Interviewer: The starting design is a nanobody against a head-tail adaptor protein from Macrococcus.

The target sequence is: MKNQQLLNRLKFNASLEKLIDTIDENDRPVKDYVQQRLLKYGVLGVTTSDKEYGAQVGHDLTHKIECRIDFNIIDHESEYRIVIRNQRFAIARIYVDYPEKRMELTLYADNPKAIN

The nanobody sequence is: QVQLVESGGGVVQTGDSLMLSCTVSGHIPSSYYAGWFRQTPRKQREFVAAISGTGRVLIYGNSVKGRFTVSRDNAKNMVYLRMNSLKPEDTAVYFCAVLQSRSVRQILKQENDYWGQGTQVTVSS

How does it sit?

Designer: The structures are computed, and each effect on binding is a judgment from the modelled interface, not a measurement. Numbering is sequential along each chain, with no antibody scheme.

The binder's CDR2 loop lies along a target strand, where R56 and L58 pair their backbones with target I94, and L58 also with V96. R56 forms a salt bridge with target E77, while V57, L58, I59 and framework Y60 rest on target I94, R93, V96 and Y95, respectively. From CDR3, V104 meets target F71, I74 and D75, R105 leans on F71, and L108 covers Y98.

Interviewer: The first step makes the replacements V57Y, L58M and I59V. They would impair recognition of the target. True?

Designer: True, predicted recognition is far worse. The original residues lie against target I94, R93 and V96, but the variant has no reliable placement. Tyrosine may be too bulky beside I94, though the replacements can't be judged separately. The start remains the parent sequence, the design each step builds on and is compared with.

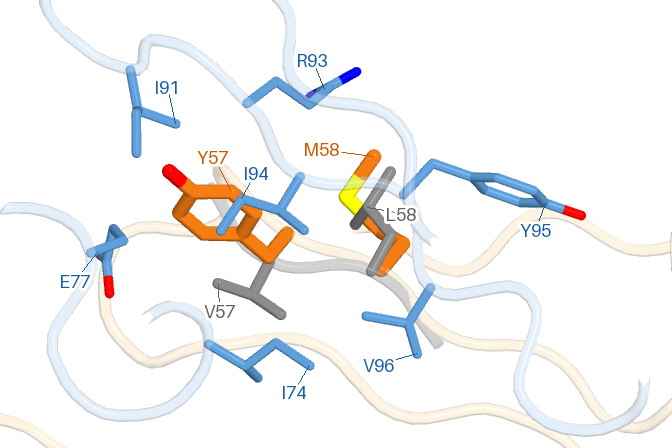
V57Y and L58M are overlaid on the parent pose near target R93 and I94, with old side chains gray, new ones orange and target residues blue. Only one of the repeated predictions is pictured each time, with dashes for its possible hydrogen bonds; some don't hold up in repeat predictions, and the text doesn't count them.

Interviewer: Is the V57R, L58M and S103T variant worse at binding than the parent sequence?

Designer: Yes, much worse in the prediction, with no trustworthy pose. Binder S103 only grazes target D75, so I suspect the strand positions more. Arginine would bring a charge against the nonpolar target I94, and methionine gives up leucine's branched shape beside R93.

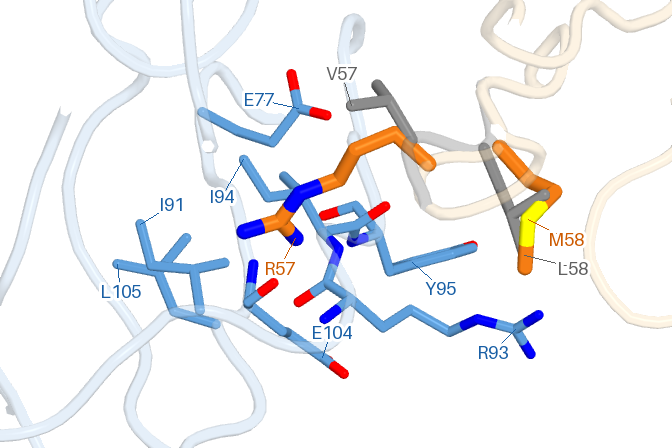
V57R and L58M are overlaid on the parent pose near target E77, R93 and I94.

Interviewer: Can you tell me whether Y33V, L58F and S103Y improve or worsen binding?

Designer: They worsen predicted binding greatly. F58 keeps the backbone pairing and the contact with target R93, Y103 settles against target D75, and V33 loses a faint touch on target I74. Meanwhile, the unchanged binder V104 loses its hold on target F71, I74 and D75. That disturbance of CDR3 may be the cost.

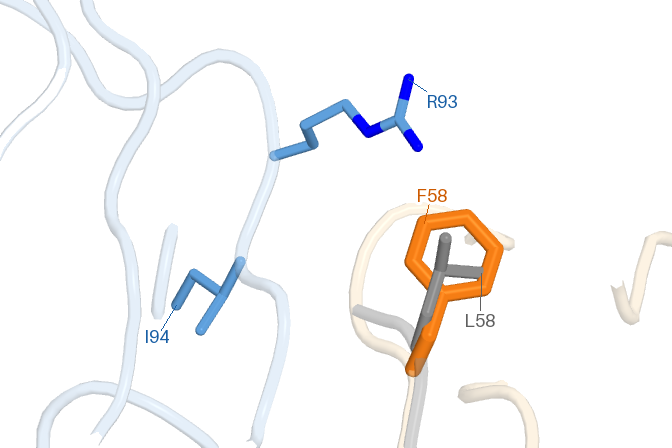
L58F is shown with target R93 and I94.

Interviewer: V104L with L108R would impair recognition. True?

Designer: True, modelled recognition is weaker. L104 keeps target I74 and D75 but loses F71, suggesting that valine's shorter shape fits better. R108 still rests on target Y98 and adds a hydrogen bond to it. Binder I59 also reaches Y98, while R56 leaves target A92. An added hydrogen bond need not mean a better interface.

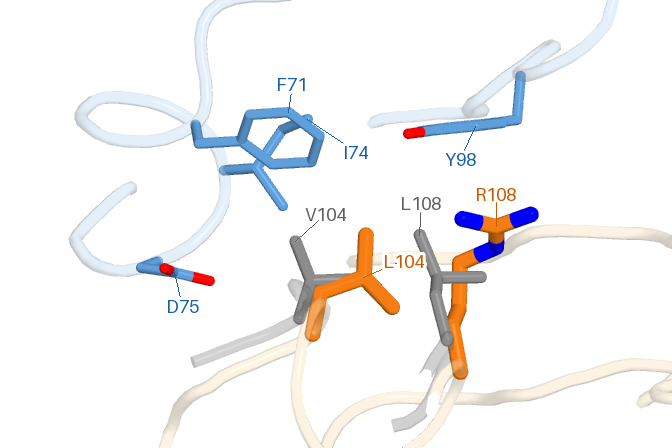
V104L and L108R are shown with target F71, I74, D75 and Y98.

Interviewer: Is the V57I and L58I variant worse than the parent sequence?

Designer: No, it's predicted to bind better. I57 keeps target I94 and reaches E77, while I58 keeps target R93 and adds Y95. Binder Y60 gains a backbone hydrogen bond with target V96, although R56 no longer rests on A92. Isoleucine branches near the backbone and favors extended strands, which may help lengthen the pairing. Both replacements enter the parent sequence.

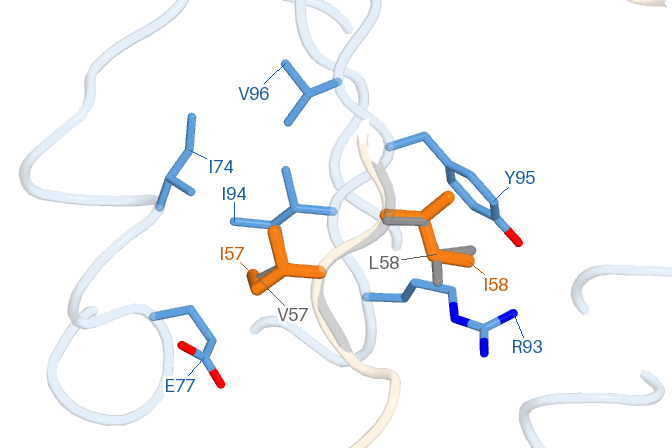
V57I and L58I are shown with target E77, R93, I94 and Y95.

Interviewer: Do S31I and R56S improve or worsen binding?

Designer: Neither; the prediction looks neutral. Binder position 31 has no lasting contact either way. S56 gives up the salt bridge to target E77 and a hydrogen bond to the I91 backbone, and binder I57 and I58 lose their packing on target I94 and R93. Yet S56 still pairs its backbone with I94, which may matter more than the side chain. The parent sequence stays.

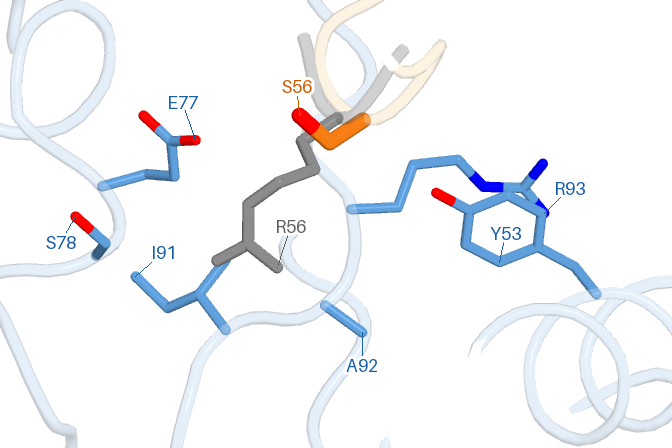
R56S is shown with target E77, I91 and A92.

Interviewer: R56Y with I59F would impair recognition. True?

Designer: True, and severely in the model, which finds no convincing pose. In the parent sequence, R56 reaches target E77 and I59 sits on V96. Since serine is tolerated at 56, lost charge seems an insufficient explanation. Either aromatic ring might crowd the paired strands.

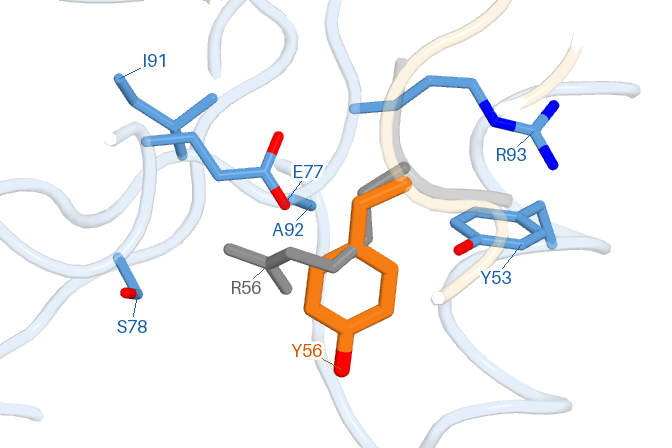
R56Y is shown with target Y53, E77 and I91.

Interviewer: Is the R56K and I59L variant a weaker binder?

Designer: Yes, it's expected to be weaker. K56 touches target E77 without the salt bridge or the bond to I91, and L59 still meets target V96. Elsewhere, binder Y60 loses its backbone bond to V96, and binder R102 loses a salt bridge to E77. Even conservative replacements seem able to shift contacts some distance away.

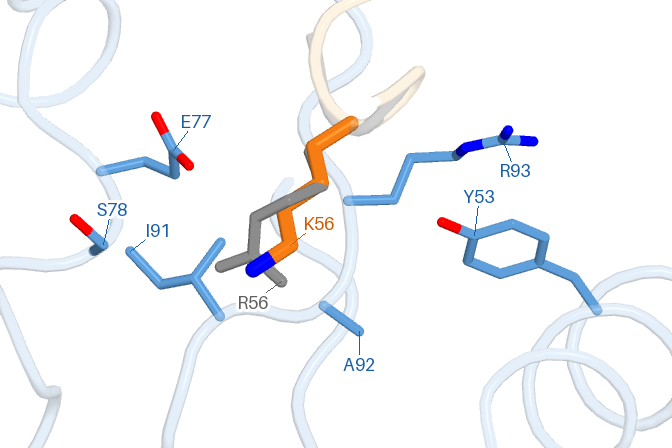
R56K is shown with target E77, I91 and A92.

Interviewer: What do I58M, V104H and R105V do to binding?

Designer: They make computed binding far worse, leaving the placement uncertain. The step alters both I58's contact with target R93 and Y95 and the CDR3 contacts around target F71. A polar histidine may suit the nonpolar F71 and I74 poorly, but its share can't be isolated.

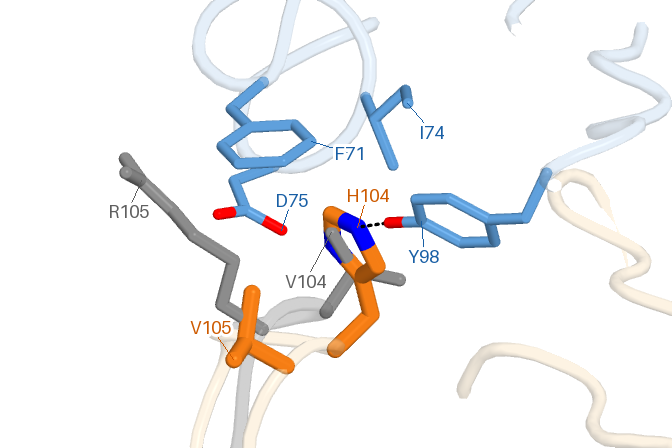
V104H and R105V are shown with target F71, I74 and D75.

Interviewer: Suppose I say I58M with R105F would impair recognition. Is that true?

Designer: It is; predicted recognition falls sharply, and no dependable pose emerges. Phenylalanine could in principle replace arginine against target F71, but nothing here shows that. Every variant carrying M58 so far lacks a clear pose, so flexible methionine may support the strand poorly, though it always comes with other changes.

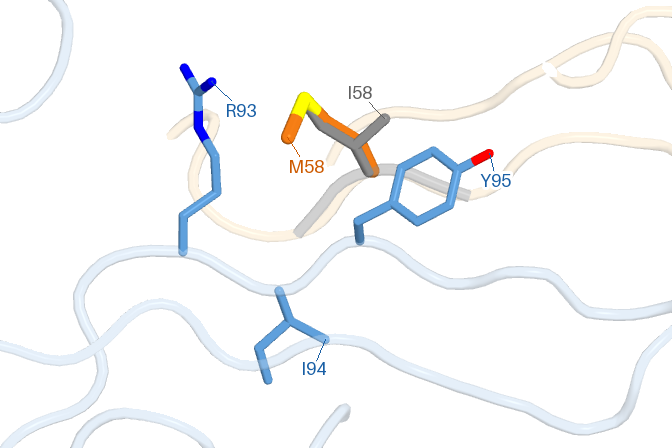
I58M is shown with target R93, I94 and Y95.

Interviewer: Does the I57R and R105L variant bind worse than the parent sequence?

Designer: Yes, far worse by prediction, and its contacts can't be assigned. Leucine replaces the arginine lying on target F71, while R57 replaces a compact group against target I94 and E77. The nearby acid might seem to invite arginine, but I infer that nonpolar packing matters more there.

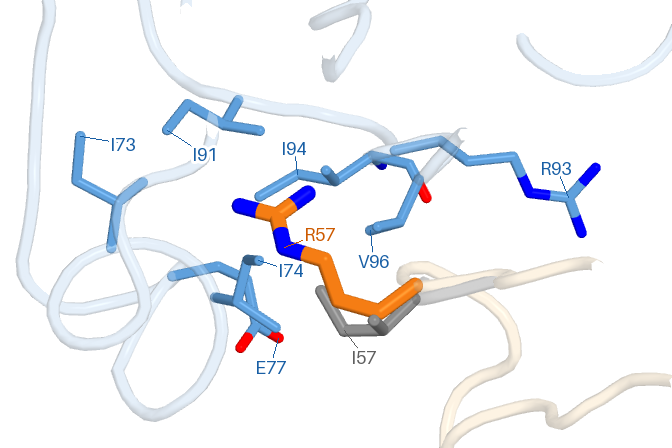
I57R is overlaid on the parent pose near target I74, E77 and I94.

Interviewer: Do R56Y and I57E help or hurt?

Designer: They hurt modelled binding badly, and the nanobody has no settled position. Tyrosine removes the salt bridge to target E77, and glutamate would put a negative charge where I57 touches that same acid. Repulsion and crowding are both plausible.

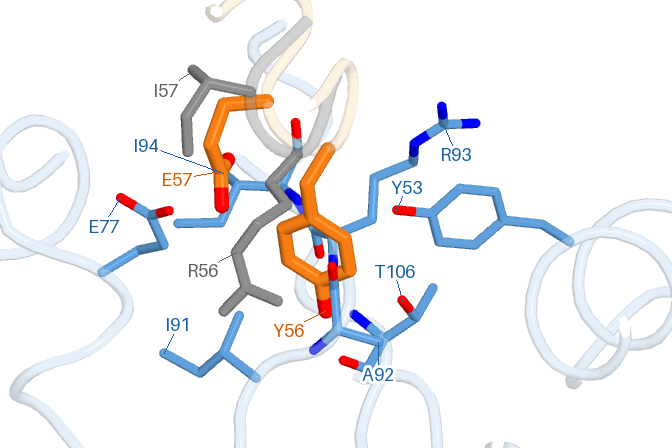
R56Y and I57E are overlaid on the parent pose near target E77, I91 and I94.

Interviewer: T54D, R105K and L108M would impair recognition. True?

Designer: Not true; predicted recognition stays about level. K105 keeps target F71 and M108 keeps Y98, probably because both still offer a stretch of hydrocarbon to an aromatic ring. D54 puts a like charge near target E77, which threonine only brushes, and binder R102 loses its bond to the target D75 backbone, yet no net penalty is evident. These replacements aren't carried forward.

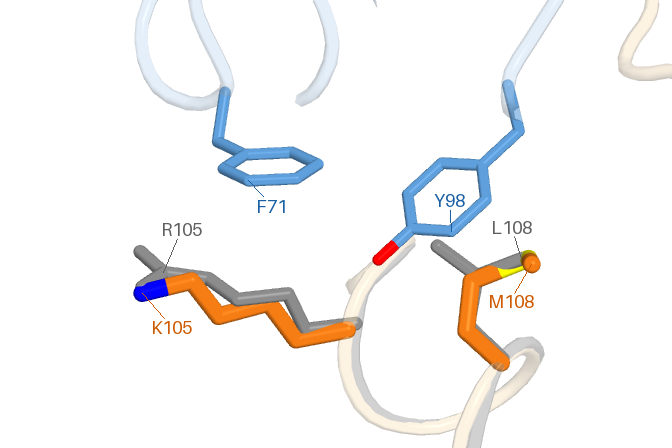
R105K and L108M are shown with target F71 and Y98.

Interviewer: Is the I57K and S103R variant worse at binding?

Designer: Yes, the predicted loss is large, with no credible pose. Arginine adds bulk where serine hardly meets target D75. Lysine again brings charge to the position against target I94, in line with the results for arginine and glutamate there.

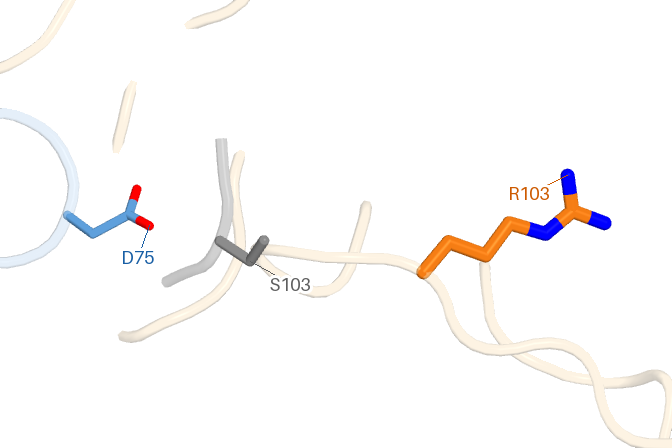
S103R is overlaid on the parent pose near target D75.

Interviewer: Can you tell me whether Y33D, I59V and S103K improve or worsen binding?

Designer: They worsen it in the model. V59 retains target V96, K103 only skims D75 despite their opposite charges, and D33 loses the light touch on I74. Binder V104 loses target F71 and its bond to D75, and binder R102 also loses its bond to D75. As in the earlier step changing 33 and 103, the harm may come through neighboring residues.

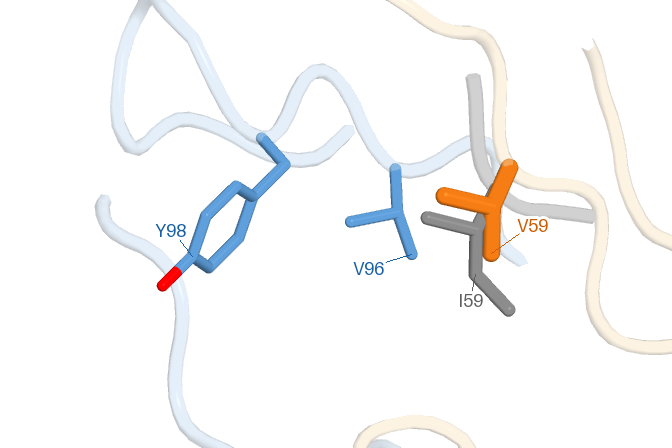
I59V is shown with target V96 and Y98.

Interviewer: I59M, S103N and R105W would impair recognition. True?

Designer: True, computed recognition is much poorer. W105 keeps target F71 and adds Y98, M59 stays on V96, and N103 remains at the fringe of D75. However, binder Y60 loses its backbone bond to target V96, and R56 loses its packing against E77. Shorter strand pairing may contribute, but the contacts don't explain so large a drop.

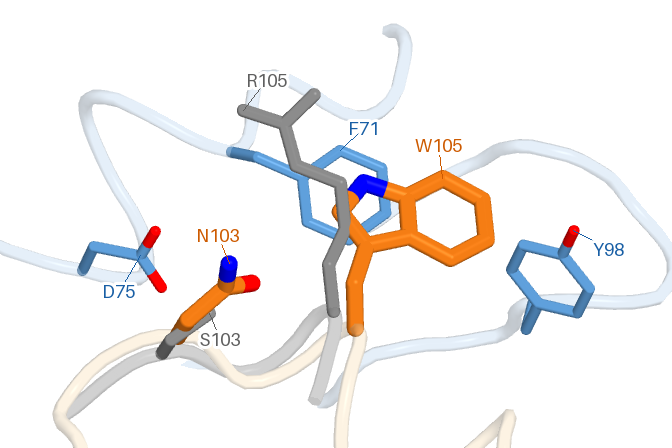
R105W and S103N are shown with target F71, D75 and Y98.

Interviewer: Is the G53S, I58E and R105L variant worse than the parent sequence?

Designer: No, its predicted binding is better. E58 trades packing on target R93 and Y95 for a salt bridge with R93, keeping the backbone pairing. Neither S53 nor L105 holds a lasting contact, so position 105 lets go of target F71. Binder R56 gains a bond to the target A92 backbone, while G55 loses its bond to R93 and I57 leaves E77. The new charge pair is the likeliest benefit, though it isn't isolated. This becomes the parent sequence.

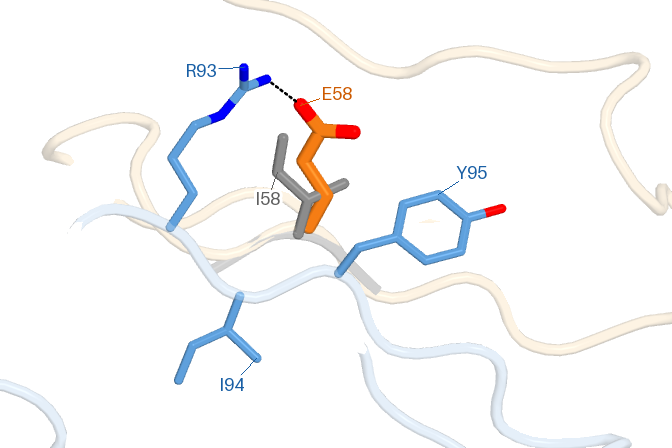
I58E is shown with target R93, I94 and Y95.

Interviewer: Do E58R, R102D and L108I improve or worsen binding?

Designer: They worsen it greatly in the prediction, and no pose is reliable. Both charge reversals would turn attraction into repulsion, with R58 facing target R93 and D102 facing target E77. I108 also reshapes the side chain against target F71 and Y98, so the blame may be shared.

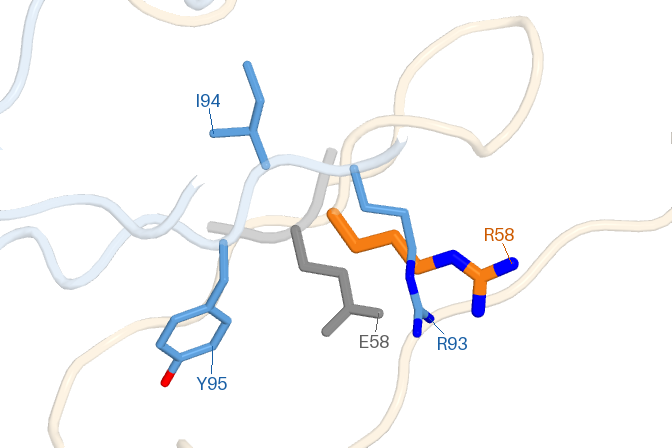
E58R is shown with target R93, I94 and Y95.

Interviewer: Which design comes out best overall?

Designer: The one carrying G53S, V57I, L58E and R105L relative to the start. It is predicted to bind far better than the starting design, with a confidently modelled interface.

Its sequence is: QVQLVESGGGVVQTGDSLMLSCTVSGHIPSSYYAGWFRQTPRKQREFVAAISSTGRIEIYGNSVKGRFTVSRDNAKNMVYLRMNSLKPEDTAVYFCAVLQSRSVLQILKQENDYWGQGTQVTVSS

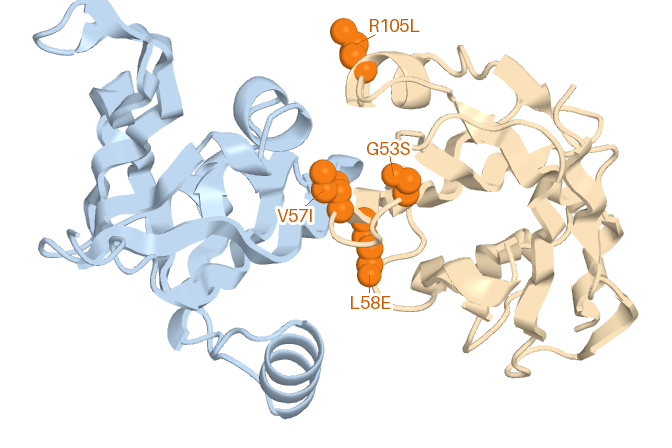
The final complex has the target in pale blue, the binder in pale orange and the side chains changed from the start as orange spheres.

Interviewer: What does this target want from a binder?

Designer: The predictions favor a binder strand, from 56 to 60, that pairs its backbone with target I94, V96 and Y98. Along it, they favor isoleucine at 57 against target I74 and I94, glutamate at 58 opposite R93, and isoleucine at 59 on V96, with the unchanged Y60 on Y95. In CDR3, they favor arginine at 102 near target E77, compact valine at 104 against F71 and I74, and leucine or perhaps methionine at 108 on Y98. Binder position 56 appears to accept serine as well as arginine, and 105 can do without its contact.

They disfavor variants with charge or an aromatic ring at 57, methionine, phenylalanine or arginine at 58, tyrosine at 56, or changes that loosen V104 or Y60. Every step combines replacements, so each of these preferences remains an inference.